# Redesigning a nanobody against a UL30 family ribosomal protein

The target is a UL30 family ribosomal protein from a Micrarchaeota archaeon.

Target sequence: MLIAIIRVRGSIGVTHKVAETMKQLHLTRKNHCVVIEETETLKGMLQKVKDYVTWGELTEETNKKISAKGKQPYRLNPPKGGFKGSIKQPYPKGALGNRKEKINDLVNRML

Starting nanobody, numbered sequentially along the chain: DVQLQASGGGSVQAGGSLRLSCVASQNISNFLQDGWYRQVPGSQRERVALIMGQDPEYAGSVEGRFTISRDNAKNSIYLQMNNLKPEDSAVYYCRALALNFYWGQGTQVTVSS

The two are predicted to dock like this:
Amino acid sequence: MLIAIIRVRGSIGVTHKVAETMKQLHLTRKNHCVVIEETETLKGMLQKVKDYVTWGELTEETNKKISAKGKQPYRLNPPKGGFKGSIKQPYPKGALGNRKEKINDLVNRML
Amino acid sequence: DVQLQASGGGSVQAGGSLRLSCVASQNISNFLQDGWYRQVPGSQRERVALIMGQDPEYAGSVEGRFTISRDNAKNSIYLQMNNLKPEDSAVYYCRALALNFYWGQGTQVTVSS
Repeated sequence: MLIAIIRVRGSIGVTHKVAETMKQLHLTRKNHCVVIEETETLKGMLQKVKDYVTWGELTEETNKKISAKGKQPYRLNPPKGGFKGSIKQPYPKGALGNRKEKINDLVNRML
Repeated sequence: DVQLQASGGGSVQAGGSLRLSCVASQNISNFLQDGWYRQVPGSQRERVALIMGQDPEYAGSVEGRFTISRDNAKNSIYLQMNNLKPEDSAVYYCRALALNFYWGQGTQVTVSS
């Protein structure tokens, strides 16, 4: 299953462990996006960085659109209409964490 | 771009073993996620095994029989296939995730009864 992971918050105040995990995921800048196959290892990495990223299950249609931007990490625009919630709170009240299939709406607003 | 060359397929009796190799044209030490997929004619390509760093994950149908590994010195990703069954017959593809998803050419595995 493909997932998309988007970095929502920047580098200010991040711990060494969060920064190292973000480097491993190639998510070193705000609005960068990585598309990857979900694994148990990846789920563990996402828990370490959950306060800085949002992710969810990517559709084939959305993957075709984002892939047209070239090489990963994809450098997305800020979302049209914003993140629709606090960047310090988990989805659905905020922007962070697992948003399941709703990640596709966010990706499309950032293309 | 990364080029991947898959090899090691062939014909084997049920219960036998094969080792697939996938050689990358570049250093693989920074590849994020690598793996093997397989495809039977008329079906979608299915995940067989993935590895992130040194952490493997397997499809349930091959767990305990197949082992994925990496050798960074040889820029290679391996699939050791033991106790092969006729249902393992397929074209096997390696895949790497570096700056993009890159696929190797397929290598045929045929397991006879």

However plausible they look, all structures and binding effects here are computed, not measured.

## 1. N30G

N30G ranks worse than the starting design, our baseline. In CDR1, Asn30 only grazes the target's His26, as does glycine, and the nanobody's Arg95 even gains a salt bridge to target Glu37. The contacts do not explain the decline, though glycine may loosen the loop.

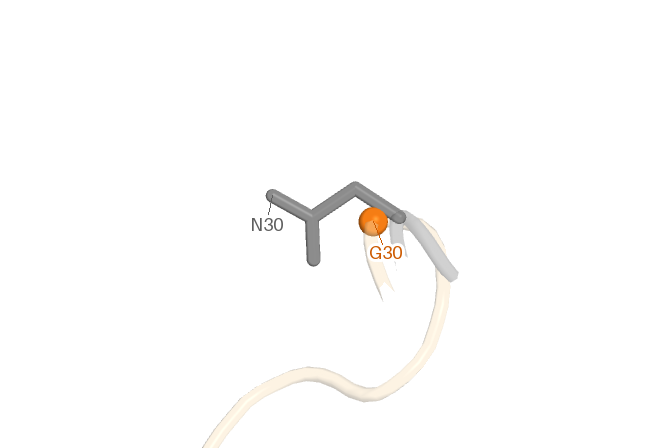
Close-up of N30G, with the old side chain gray and the new orange; target residues, blue in these views, are too distant to appear here. Each close-up shows one of several predicted models, with close polar atoms joined by dashes; the text follows the consensus of the predictions, so the two can differ.

## 2. L97D and L99E

Together, L97D and L99E in CDR3 score far below the baseline. Asp97 trades leucine's hydrophobic contact with target Ile36 for a hydrogen bond to target Gln72. Glu99, like leucine, lies against target Lys71 and pairs its backbone with Gln72, but forms no salt bridge. A charge near Ile36 may be costly to desolvate, although this mutant cannot separate the two replacements.

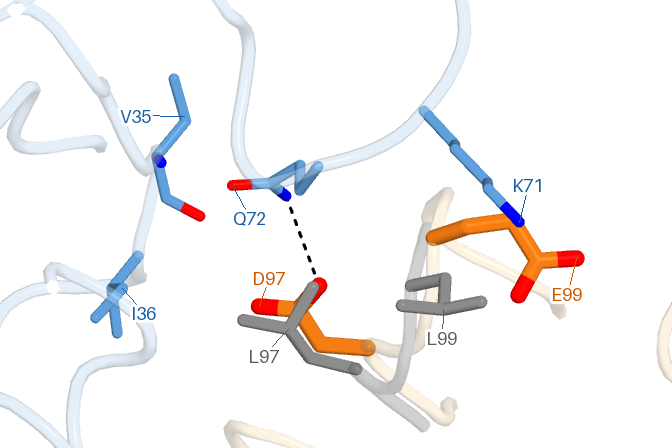
L97D and L99E with target Val35, Ile36, Lys71 and Gln72.

## 3. L97W

L97W is a better predicted binder and becomes the baseline. Where leucine meets only Ile36, tryptophan spans the target's His26, Ile36 and Gln72 and hydrogen-bonds to the backbone of target Val35. The indole offers both a broad face and an NH donor, and either could account for the gain. The nanobody's Leu99 shifts from target Lys71 to His26.

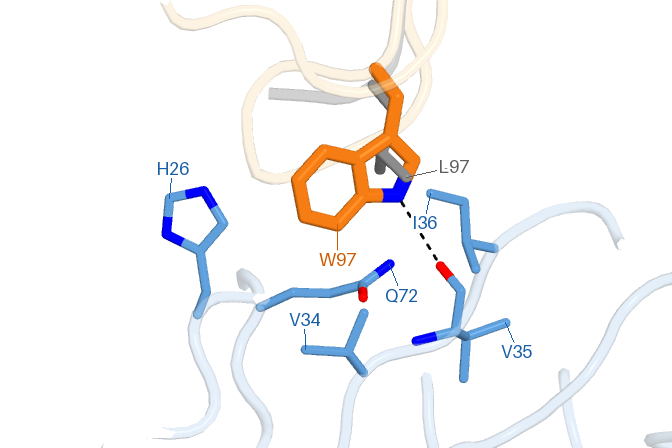
L97W with target His26, Val34, Val35, Ile36 and Gln72.

## 4. L99D

L99D scores above the baseline and is carried forward with Trp97. Aspartate keeps the backbone pairing with target Gln72 but leaves His26 for a salt bridge with target Lys71, a natural partner for a carboxylate. The nanobody's Asn30 also gains a backbone hydrogen bond to His26. Charge complementarity probably helps, though the glutamate in mutant 2 suggests that an acid here is no guarantee.

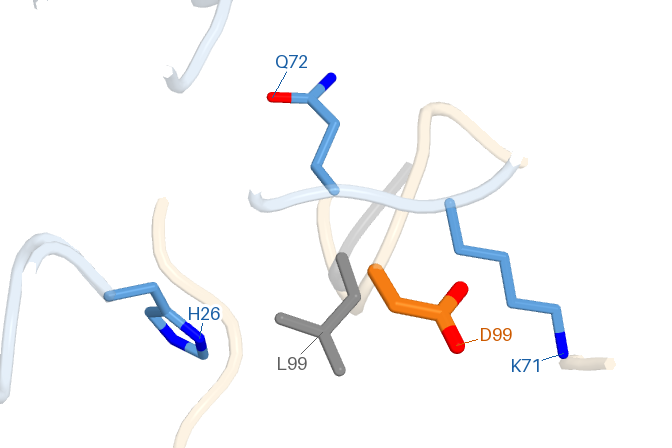
L99D with target His26, Lys71 and Gln72.

## 5. N100Y

N100Y is predicted to be damaging, so the baseline stands. Asn100 in CDR3 now hydrogen-bonds to the backbone of target Gly70, which tyrosine merely brushes. The ring apparently finds nothing to repay the lost bond.

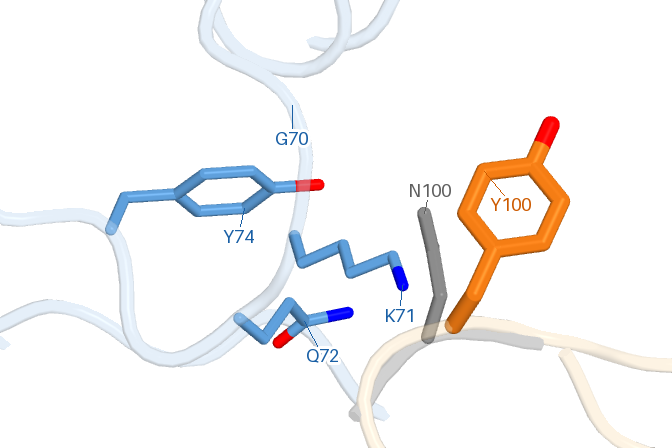
N100Y with target Gly70, Lys71, Gln72 and Tyr74.

## 6. D55N

D55N in CDR2 is predicted to be tolerated, ranking about level with the baseline, and is not adopted. Acid and amide both rest against target Thr41, so the charge seems dispensable.

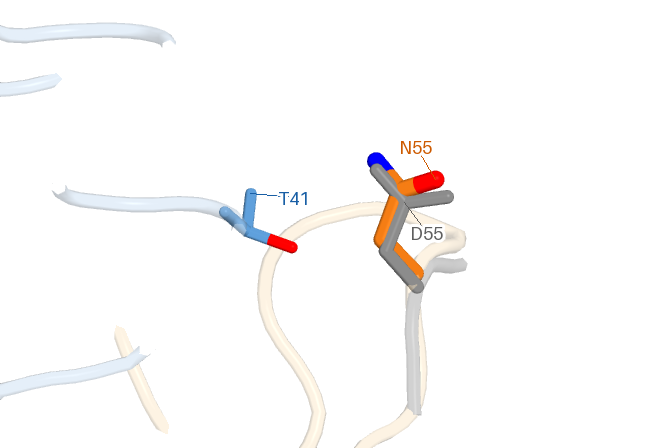
D55N beside target Thr41.

## 7. M52F

M52F yields a poorer predicted binder, and methionine stays. Met52 in CDR2 lies against the target's Thr39, Thr41 and Leu42. Phenylalanine gives up Thr39 but reaches Ile36 and Met45, while the nanobody's Glu57 adds hydrogen bonds to Thr39 and the Thr41 backbone. These gains do not explain the result; perhaps a flexible chain fits this patch with less strain than a rigid ring.

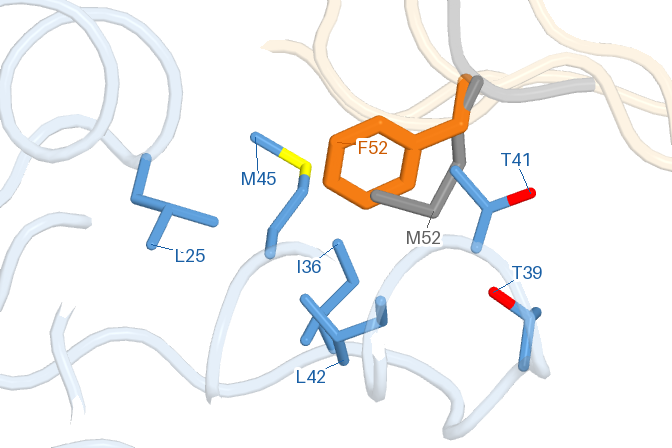
M52F among target Leu25, Ile36, Thr39, Thr41, Leu42 and Met45.

## 8. Q33H and N100M

The mutant combining Q33H and N100M ranks far worse and is dropped. No reliable binding arrangement emerges, so we can read only the old contacts. Gln33 in CDR1 lies against target Ile36 and Glu37 and hydrogen-bonds to the Glu37 backbone, while Asn100 bonds to the backbone of target Gly70. Losing either amide, or both, could be responsible.

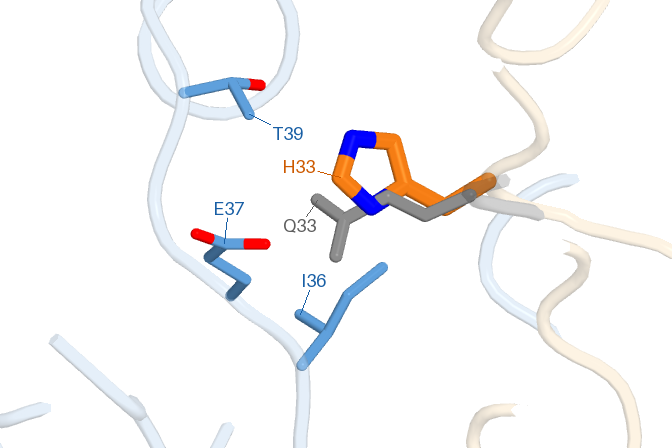
Q33H with target Ile36, Glu37 and Thr39.

## 9. A98V and N100L

A98V with N100L, both in CDR3, scores below the baseline and is set aside. Ala98 has little contact with target His26, whereas Val98 makes a backbone hydrogen bond to it. Leu100 leans against target Lys71 in place of asparagine's bond to Gly70. The nanobody also loses Asn30's bond to His26 and Asp99's salt bridge, plausibly a poor trade, though neither replacement can be singled out.

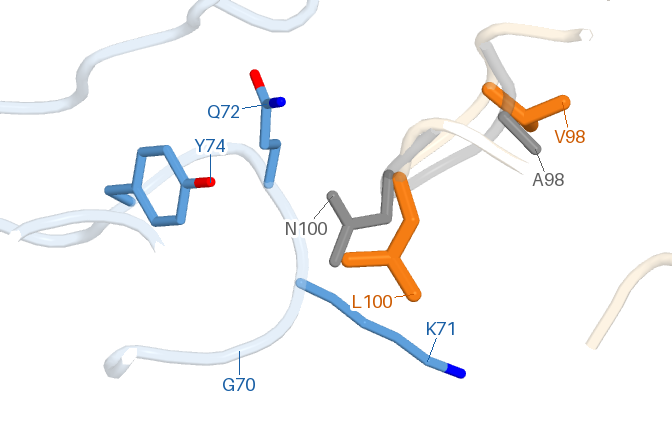
A98V and N100L with target Gly70, Lys71, Gln72 and Tyr74.

## 10. Q33R and E57Q

Q33R plus E57Q is predicted to be severely damaging, leaving the baseline unchanged. The complex is too uncertain to assign new contacts. Besides replacing Gln33, this mutant neutralizes Glu57 in CDR2, which sits against target Thr39 and hydrogen-bonds to the backbone of target Glu40. Either may matter, but both mutants lacking Gln33 have now lost a defined binding arrangement.

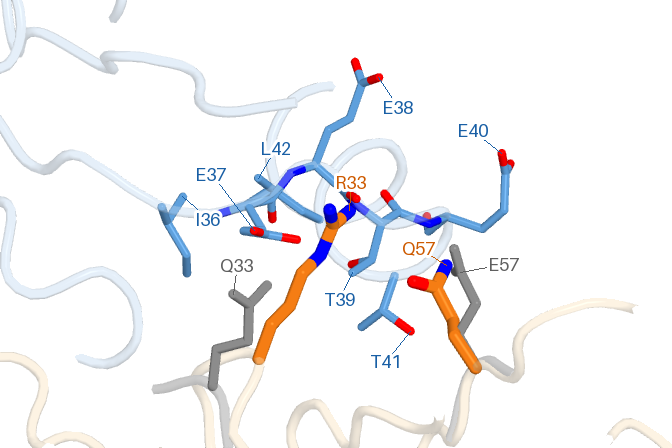
Q33R and E57Q, overlaid on the earlier design's pose, with target residues Ile36 through Leu42.

## 11. E57K

E57K is a much poorer predicted binder and is not kept. Lysine loses the Thr39 contact and the bond to the Glu40 backbone, only skimming target Glu40 and Thr41. The nanobody's framework Arg47 also loses its bond to the backbone of target Glu38, and new contacts from binder Asp55 and Arg95 do not compensate. The target's acidic side chains might seem to invite lysine, but Glu57 presumably accepts a bond from a backbone NH, which lysine cannot do.

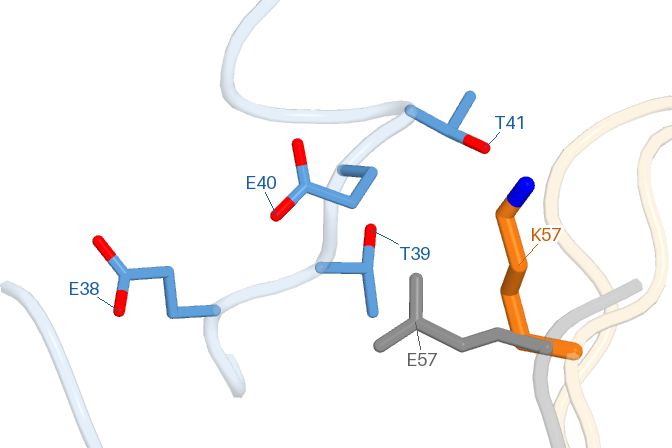
E57K with target Glu38, Thr39, Glu40 and Thr41.

## 12. E57Y

E57Y ranks worse, so glutamate remains. Tyrosine makes no lasting target contact in place of those with Thr39 and Glu40, and binder Arg47 again loses its bond to target Glu38. Glu57 thus appears to steady this stretch of the interface for its neighbor too.

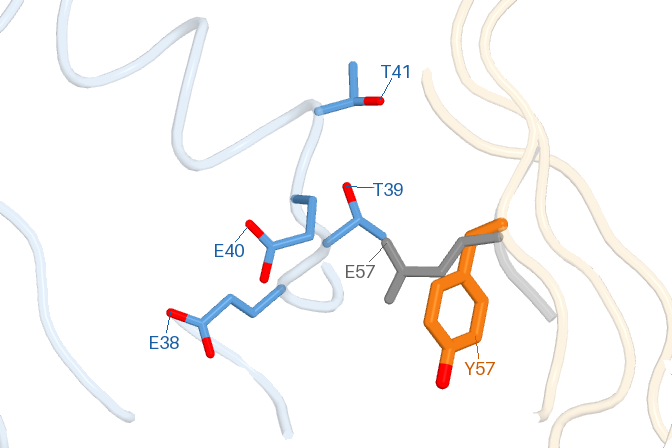
E57Y with target Glu38, Thr39, Glu40 and Thr41.

## 13. D55N and W97N

D55N with W97N is predicted to be advantageous, and both join Asp99 in the baseline. Asn55 still rests against target Thr41, and since D55N alone is neutral, W97N is the likelier cause. Asparagine surrenders tryptophan's broad packing but keeps the bond to the target's Val35 backbone and adds one to Gln72.

Elsewhere in the nanobody, Leu32 gains target His26 and Val34, Met52 exchanges Thr39 for Ile36, and Phe101 leaves Ile36. The small amide may satisfy the polar groups while making room for Leu32.

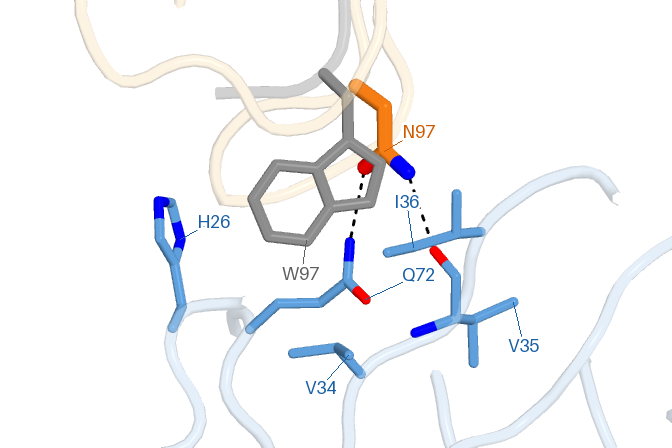
W97N with target His26, Val34, Val35, Ile36 and Gln72.

## 14. N97L

N97L, restoring the original residue, scores below the baseline, so asparagine stays. Leu97 and binder Phe101 regain target Ile36, but the bonds to Val35 and Gln72 disappear, as do Leu32's contacts with target His26 and Val34. Position 97 seems to favor a donor for the Val35 backbone, which tryptophan and asparagine supply and leucine and aspartate lack.

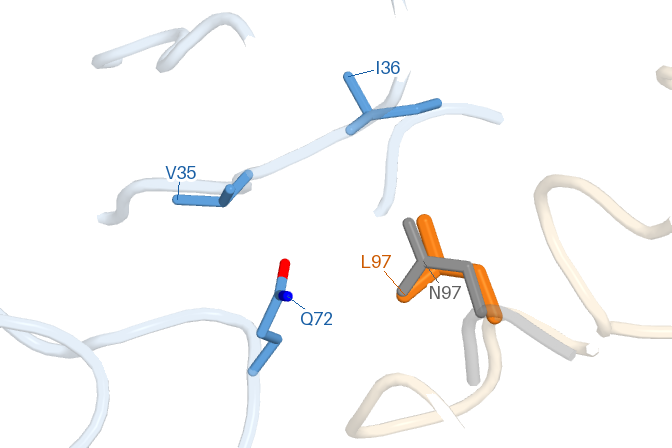
N97L with target Val35, Ile36 and Gln72.

## 15. N30D

N30D ranks about the same as the baseline and is not taken up. Both residues bond to target His26 through their own backbone, which probably explains why the added charge matters little.

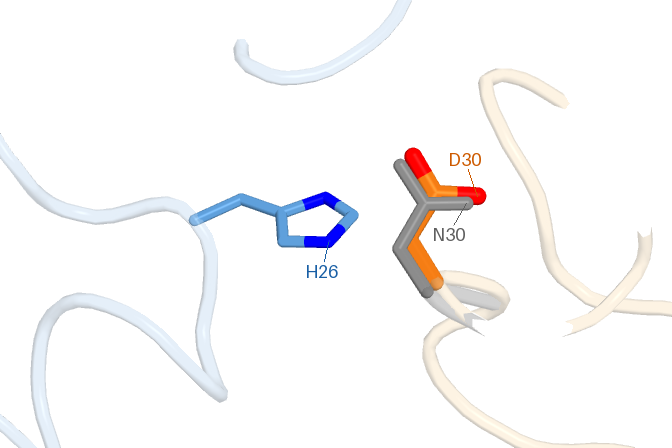
N30D beside target His26.

## 16. L32Q

L32Q scores far below the baseline and is discarded. Leu32 in CDR1 nestles among the target's Leu25, His26, Val34 and Ile36. Glutamine retains His26 and Ile36 and bonds to the Leu25 backbone, but loses the packing with Leu25 and Val34, while binder Asn97 loses its bond to target Gln72. One new hydrogen bond seemingly cannot pay for placing an amide in this largely hydrophobic patch.

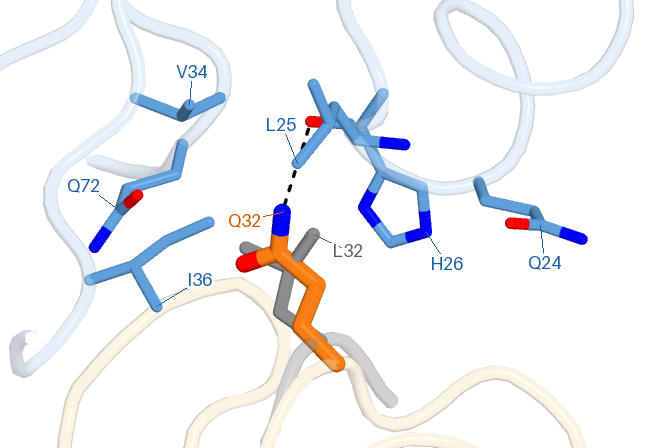
L32Q among target Gln24, Leu25, His26, Val34, Ile36 and Gln72.

## The resulting design

The best design is mutant 13, which differs from the start by D55N, L97N and L99D. It ranks far better than the starting nanobody, and its interface is predicted with confidence.

Final sequence: DVQLQASGGGSVQAGGSLRLSCVASQNISNFLQDGWYRQVPGSQRERVALIMGQNPEYAGSVEGRFTISRDNAKNSIYLQMNNLKPEDSAVYYCRANADNFYWGQGTQVTVSS

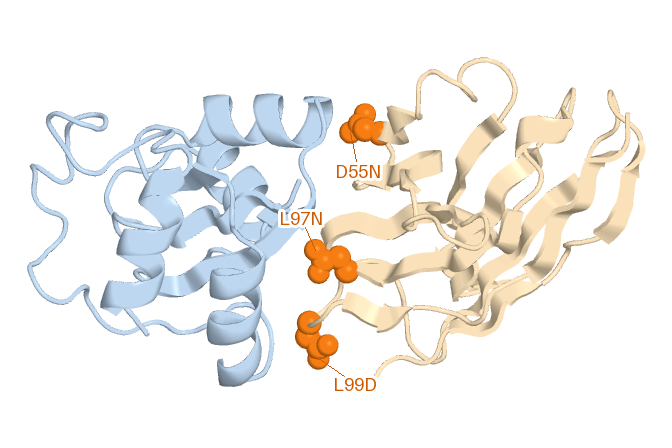
The final complex, with the target pale blue, the nanobody pale orange and the side chains that differ from the start as orange spheres.

## What this target wants

The predictions favor hydrophobic contact around the target's Val34–Ile36 strand, bordered by hydrogen bonds to the target backbone. On the binder, that means leucine at 32, flexible methionine at 52 and a neutral hydrogen-bond donor at 97, with asparagine the best tried. Glu57 is favored for the Glu40 backbone, and Gln33 probably for that of Glu37, though it is never replaced alone.

Aspartate is preferred at binder position 99, beside target Lys71, although in the final model the salt bridge to that lysine comes from the nanobody's Asp1. Binder Tyr37, Arg47 and Arg95 engage target Glu37, while Leu50 and Phe101 add packing; none of these is tested by replacement.

Binder positions 30 and 55 accept either asparagine or aspartate. The predictions argue against glycine at 30, glutamine at 32, phenylalanine at 52, lysine or tyrosine at 57, and tyrosine in place of Asn100.